Researcher: The target is a phage head-tail joining protein from an unclassified Pseudovibrio: MEFFASAIDLIFADDSMARTAVYRRQGRGDAIPVRIILRSPDALQQYNGGRFRQDAVFIDVRVSEVPELSKHDTFEFLADDGIPSGQIYEITGEPGRDRERLIWQGEAASL

The starting design is an 87-residue minibinder: SKEMYKKFKRGMKLFKWVMKHKKKVIKEAKQAVKTASGGADLAKAEADLADAFRQRELAIAQHRAYFQEHLPQYIDEFDATAEMLKQ

Modelled complex:
């Protein structure tokens, strides 16, 4: 295991950082439980010089869990007891990967 | 070596991401205590704040153990950075 991959796994295992969500390719088909992290809109506004929309969120998910993340893929949050919460986010743009190519980062909006 | 130091600095970016999140959670928990309406609401807010501090210390310890195992030559710089980030 590469040093960075193991450190990222530690981060995604942290329940105060990450939560479990159900991933569906293109919003359809098999429900795949994955760990995700939501990123702050303030950080994105600084990076893009104000291009960030007020209702947008960014979702981080490991490449090891979702090898191919695409626009229109969805994440549904789970409650602590594992029951789907009904809170669904759709990827709205082309996702990017981090420098280490270990984390997908996708802008998303609630359905 | 220069390569190992670059590896350390990249790993520190991941740790800084974690610390930024923990700082945000602590800040939000402090605000919740300040605005709590008393009784059970205040008690929950105080418990959440205490938990936020515990989670930060846990994250520091977990990441420190990881850096100690893989890049022990930089542990003093890790410790100094962790202390600075708690400010």

Where do they meet?

Modeller: Two binder helices cover the target's helical F3, F4, A7, I8, L10 and I11, a greasy patch flanked by loops bearing D14, S16 and E100. Every structure and effect on binding here comes from computation rather than experiment.

Researcher: What does K13W with H70I do?

Modeller: The mutant ranks far lower than the start, our baseline. Binder K13, in helix 1, has no steady target partner, while H70, in helix 2, rests against target F3. Losing that ring may hurt, but there is no reliable pose and either mutation could be responsible.

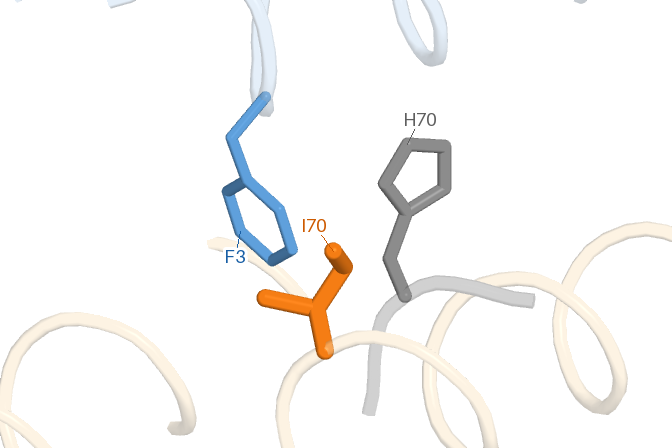
H70I beside target F3, with the old side chain gray, the new one orange and the target blue. The close-ups each come from a single predicted structure, whose polar contacts are dashed; a bond that most other predictions lack is treated as absent in the text.

Researcher: And K7Y with Q55H?

Modeller: Predicted affinity is essentially unchanged, so the baseline stays. In helix 1, binder K7 touches target F3 and F4, whereas tyrosine keeps only F4. In helix 2, Q55 grazes target D14 and S16, and histidine settles against S16. These shifts may cancel or simply matter little.

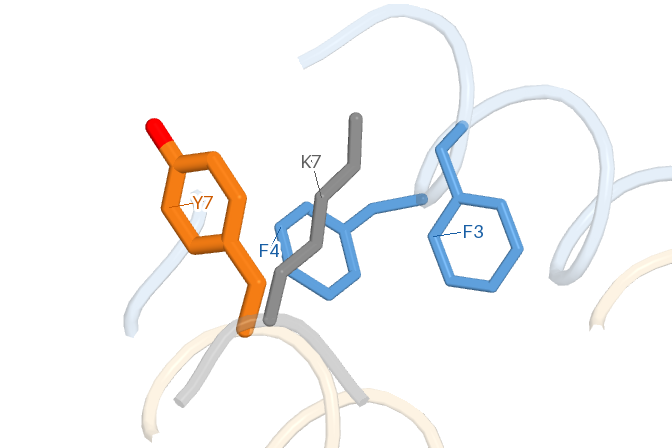
K7Y with target F3 and F4.

Researcher: What about L14W and H63D?

Modeller: Predicted affinity falls sharply. Binder L14 lies against target I8 and I11, and H63 against target L10 and I11. The mutant cannot be placed confidently, but tryptophan might crowd this patch, and aspartate would bring a charge among hydrocarbons.

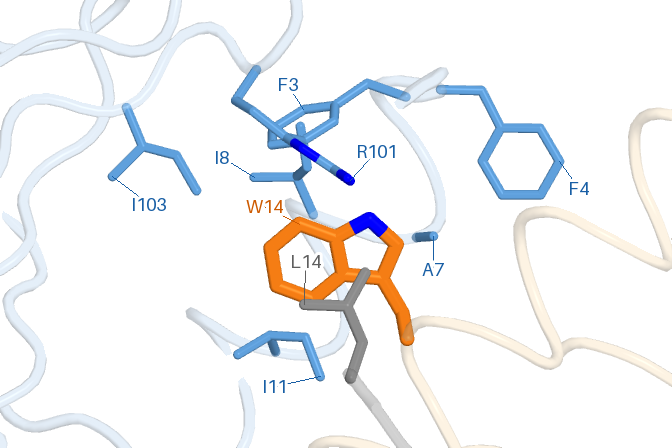
L14W amid target residues including A7, I8 and I11.

Researcher: How does R10T with W17Y compare?

Modeller: It ranks far lower, with no dependable pose. Binder R10 leans on target F4 and forms a salt bridge with E100, while binder W17 spans target I11, I37, R39, D60 and I103. Threonine lacks the charge and tyrosine offers a smaller ring, so both could contribute.

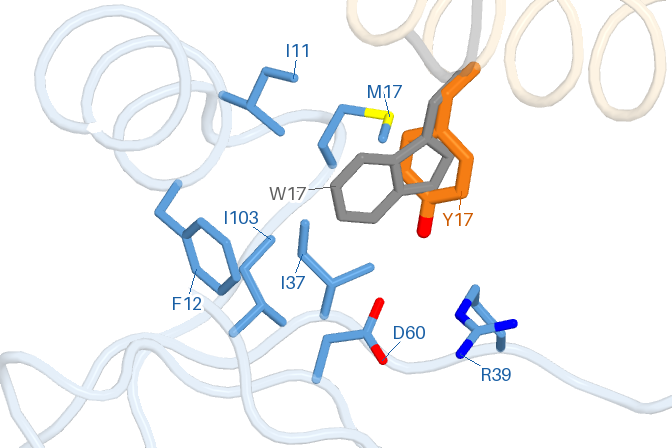
W17Y with target residues including I11, I37, R39 and D60.

Researcher: Suppose we combine K22S and H63V?

Modeller: Predicted affinity falls steeply, and the pose is uncertain. Binder K22 makes a salt bridge with target D14 and a hydrogen bond to S16, which short, neutral serine is unlikely to replace. Valine may also cover target L10 and I11 less well than histidine.

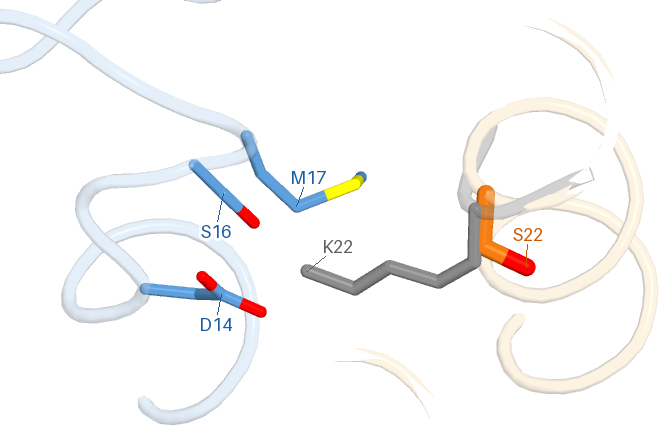
K22S, overlaid on the baseline pose, near target D14, S16 and M17.

Researcher: And K22M alone?

Modeller: This mutant also ranks far lower, again without a trustworthy pose. Methionine has roughly lysine's reach but no charged tip, which suggests that the polar links to target D14 and S16 are what matter.

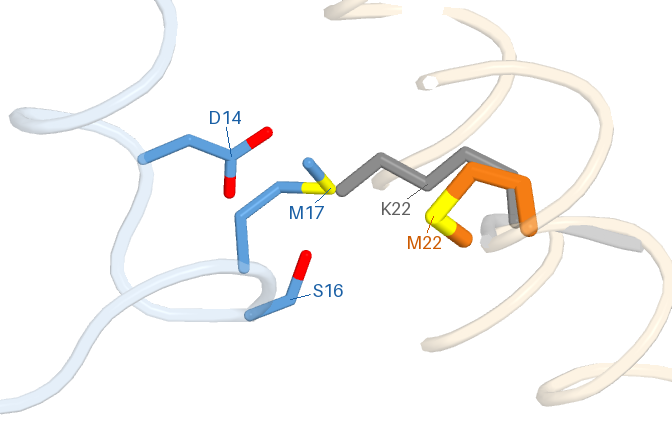
K22M, laid onto the baseline pose, beside target D14, S16 and M17.

Researcher: What happens with F67L and L71M?

Modeller: The pair ranks lower, leaving the start as the baseline. Binder F67, in helix 2, and L71, in the following loop, both touch target F3. Removing an aromatic partner may be the cost, though the pose is unresolved and neither mutation is isolated.

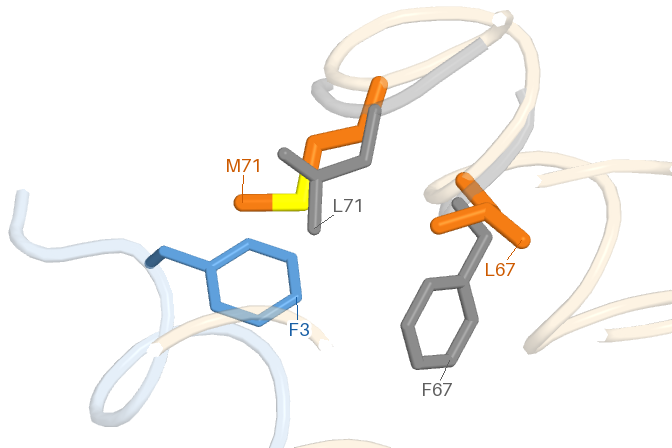
F67L and L71M, superimposed on the baseline pose, around target F3.

Researcher: What about L71F alone?

Modeller: Predicted affinity rises greatly, and this becomes the baseline. Like leucine, phenylalanine meets target F3, but its broad ring may fit more snugly. Elsewhere, binder R10 gains contact with target R99, while binder Y66 loses its packing against target F3 and S6.

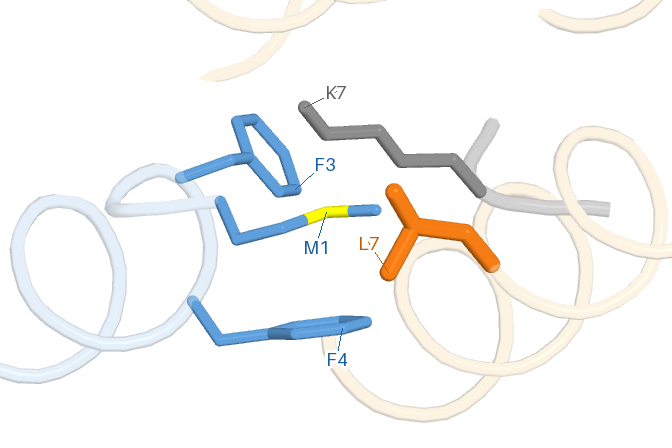
K7L near target M1, F3 and F4.

Researcher: How does K7L with H63V, made on the starting design, compare with that design?

Modeller: It ranks far lower, with no reliable pose. Binder K7 touches target F3 and F4, and H63 covers target L10 and I11. Both mutants containing H63V fare poorly, which casts suspicion on valine without isolating it. Only L71F is carried forward.

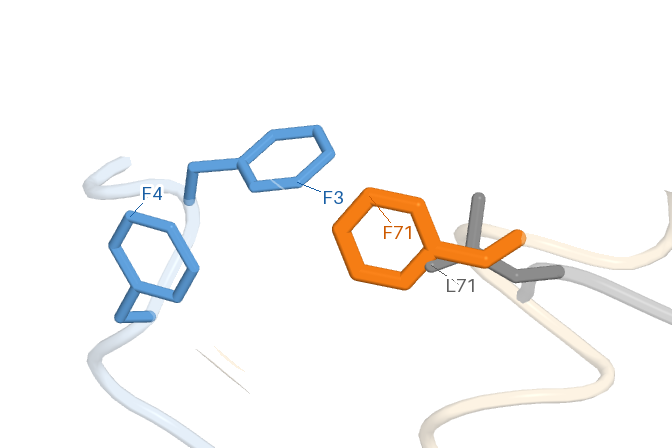
L71F beside target F3 and F4.

Researcher: With F71 in place, what do K7R and H63Y do?

Modeller: The mutant ranks far lower. Arginine keeps lysine's contacts with target F3 and F4. Tyrosine retains target L10 but trades I11 for A7, hydrogen bonding to its backbone. That bond may not repay the lost hydrophobic cover, although K7R could share the blame.

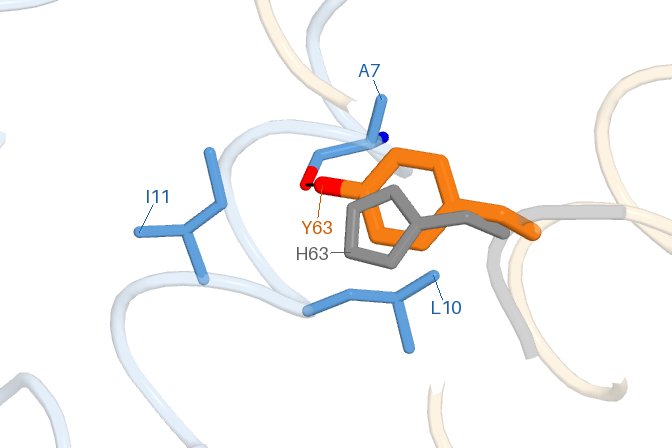
H63Y with target A7, L10 and I11.

Researcher: And F71V?

Modeller: Predicted affinity falls a long way. Valine has no steady target contact, apparently being too short to reach target F3 from the loop. Binder Y66 regains contact with target S6, which evidently does not compensate.

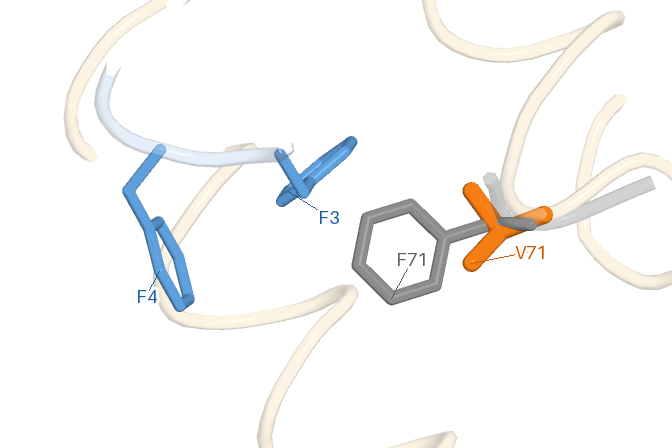
F71V near target F3 and F4.

Researcher: How about Y66F with F71M?

Modeller: It ranks higher and becomes the baseline. In helix 2, binder Y66 touches target A7 and hydrogen bonds to the F3 backbone. Phenylalanine gives up that bond but lies against target F3, S6 and A7. Binder M71 keeps the contact with target F3, and F67 now joins it. Nonpolar packing may outweigh the lost bond, but the credit belongs to the pair.

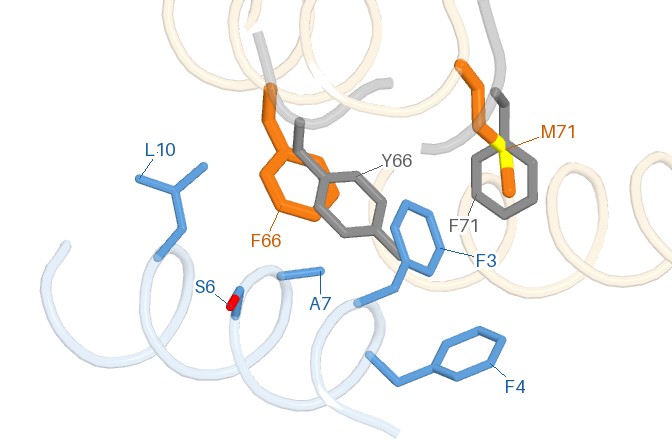
Y66F and F71M with target F3, F4, S6, A7 and L10.

Researcher: From there, what about F66Y and F67M?

Modeller: Predicted affinity falls sharply. Tyrosine restores the bond to the target's F3 backbone and still touches F3, S6 and A7, while methionine keeps position 67 against F3. The contacts do not explain the drop, though both mutants that replace binder F67 rank lower.

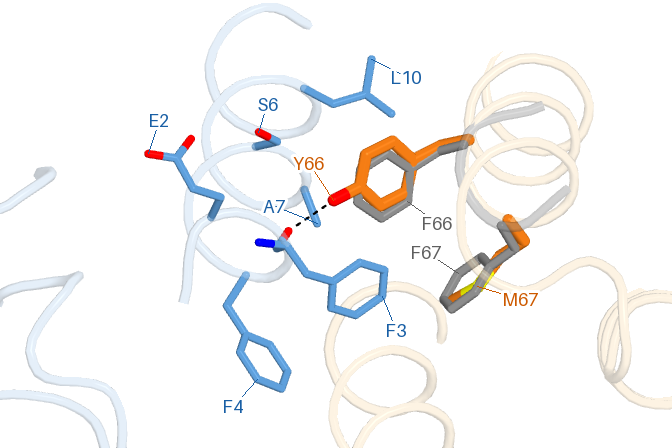
F66Y and F67M facing target residues including F3, S6 and A7.

Researcher: What do K7R and R10P give?

Modeller: A mutant that ranks far lower. Proline still touches target F4 but loses R99 and the salt bridge to E100, and it may strain binder helix 1 because it lacks a backbone amide hydrogen. Binder position 7 also loses target F3, keeping only F4.

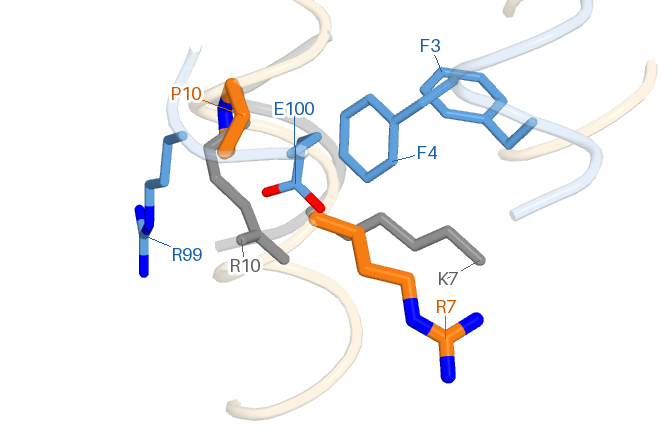
R10P and K7R with target F3, F4, R99 and E100.

Researcher: And L14Y with H21R?

Modeller: The ranking is about level, so neither is carried forward. Tyrosine keeps leucine's contacts with target I8 and I11. Further along helix 1, arginine preserves histidine's hydrogen bond to the target's S16 backbone and its contact with M17, adding packing against S16. Binder W17 exchanges target D60 for M17, and binder H63 loses target I11, so gains and losses may balance.

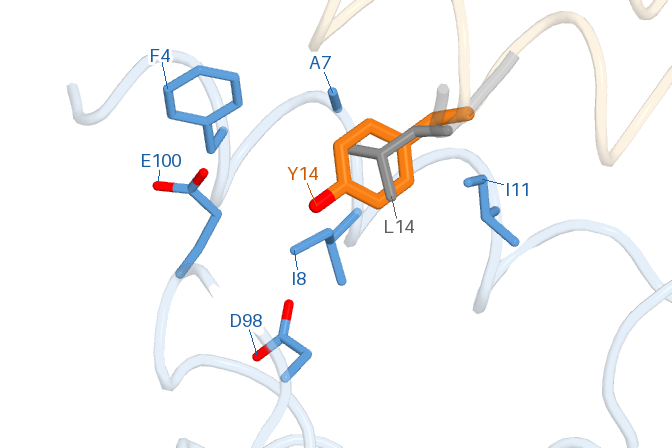
L14Y among target residues including F4, I8 and I11.

Researcher: What if H21R comes with F66L?

Modeller: Predicted affinity rises, giving a new baseline. Arginine again adds packing against target S16 while keeping the backbone bond and M17. Leucine retains target F3, S6 and A7 and also reaches L10, so its branched shape may suit this helix face. Binder W17 again swaps target D60 for M17, and binder L14 loses target I8. Neither mutation is tested alone.

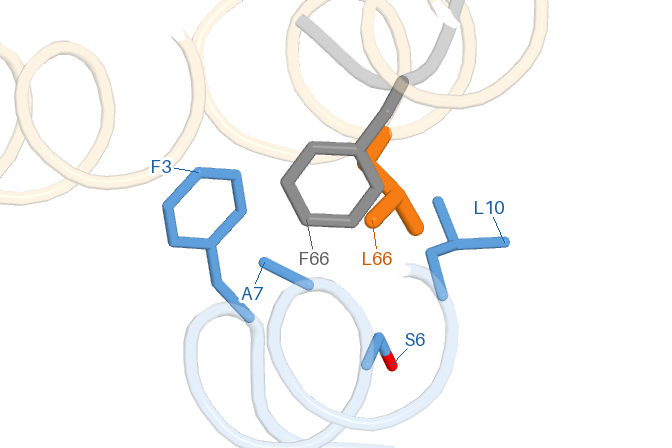
F66L against target F3, S6, A7 and L10.

Researcher: Which design is best overall?

Modeller: The one carrying H21R, Y66L and L71M relative to the start. It ranks far higher than that design, with a confident predicted interface: SKEMYKKFKRGMKLFKWVMKRKKKVIKEAKQAVKTASGGADLAKAEADLADAFRQRELAIAQHRALFQEHMPQYIDEFDATAEMLKQ

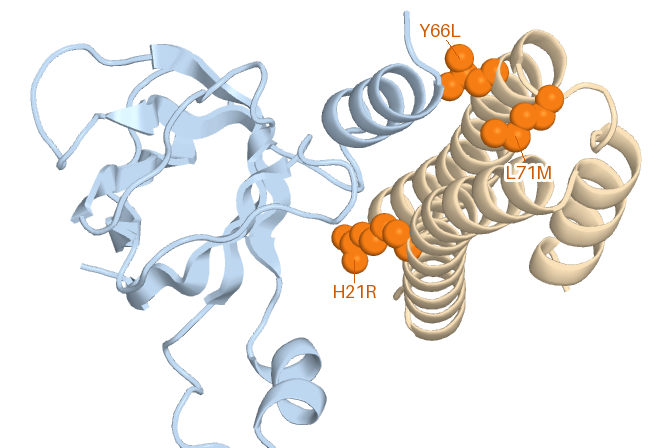
The final complex, with the target pale blue, the binder pale orange and the H21R, Y66L and L71M side chains as orange spheres.

Researcher: So what does this target want from a binder?

Modeller: The predictions favor nonpolar cover over its helix. Binder L66, F67, H70 and M71 surround target F3, and position 71 seems to need reach, as phenylalanine or methionine provides. Binder L14, W17, V18 and H63 cover target I11, with Q62, H63 and L66 on target L10.

At the edges, they favor long, positively charged side chains: binder K22 for target D14, R10 for target E100, and R21 for the target's S16 backbone. The clearest things to avoid are valine at binder position 71 and losing the charge at 22. Paired mutations also argue, less directly, against replacing binder R10, W17, H63, F67 or H70.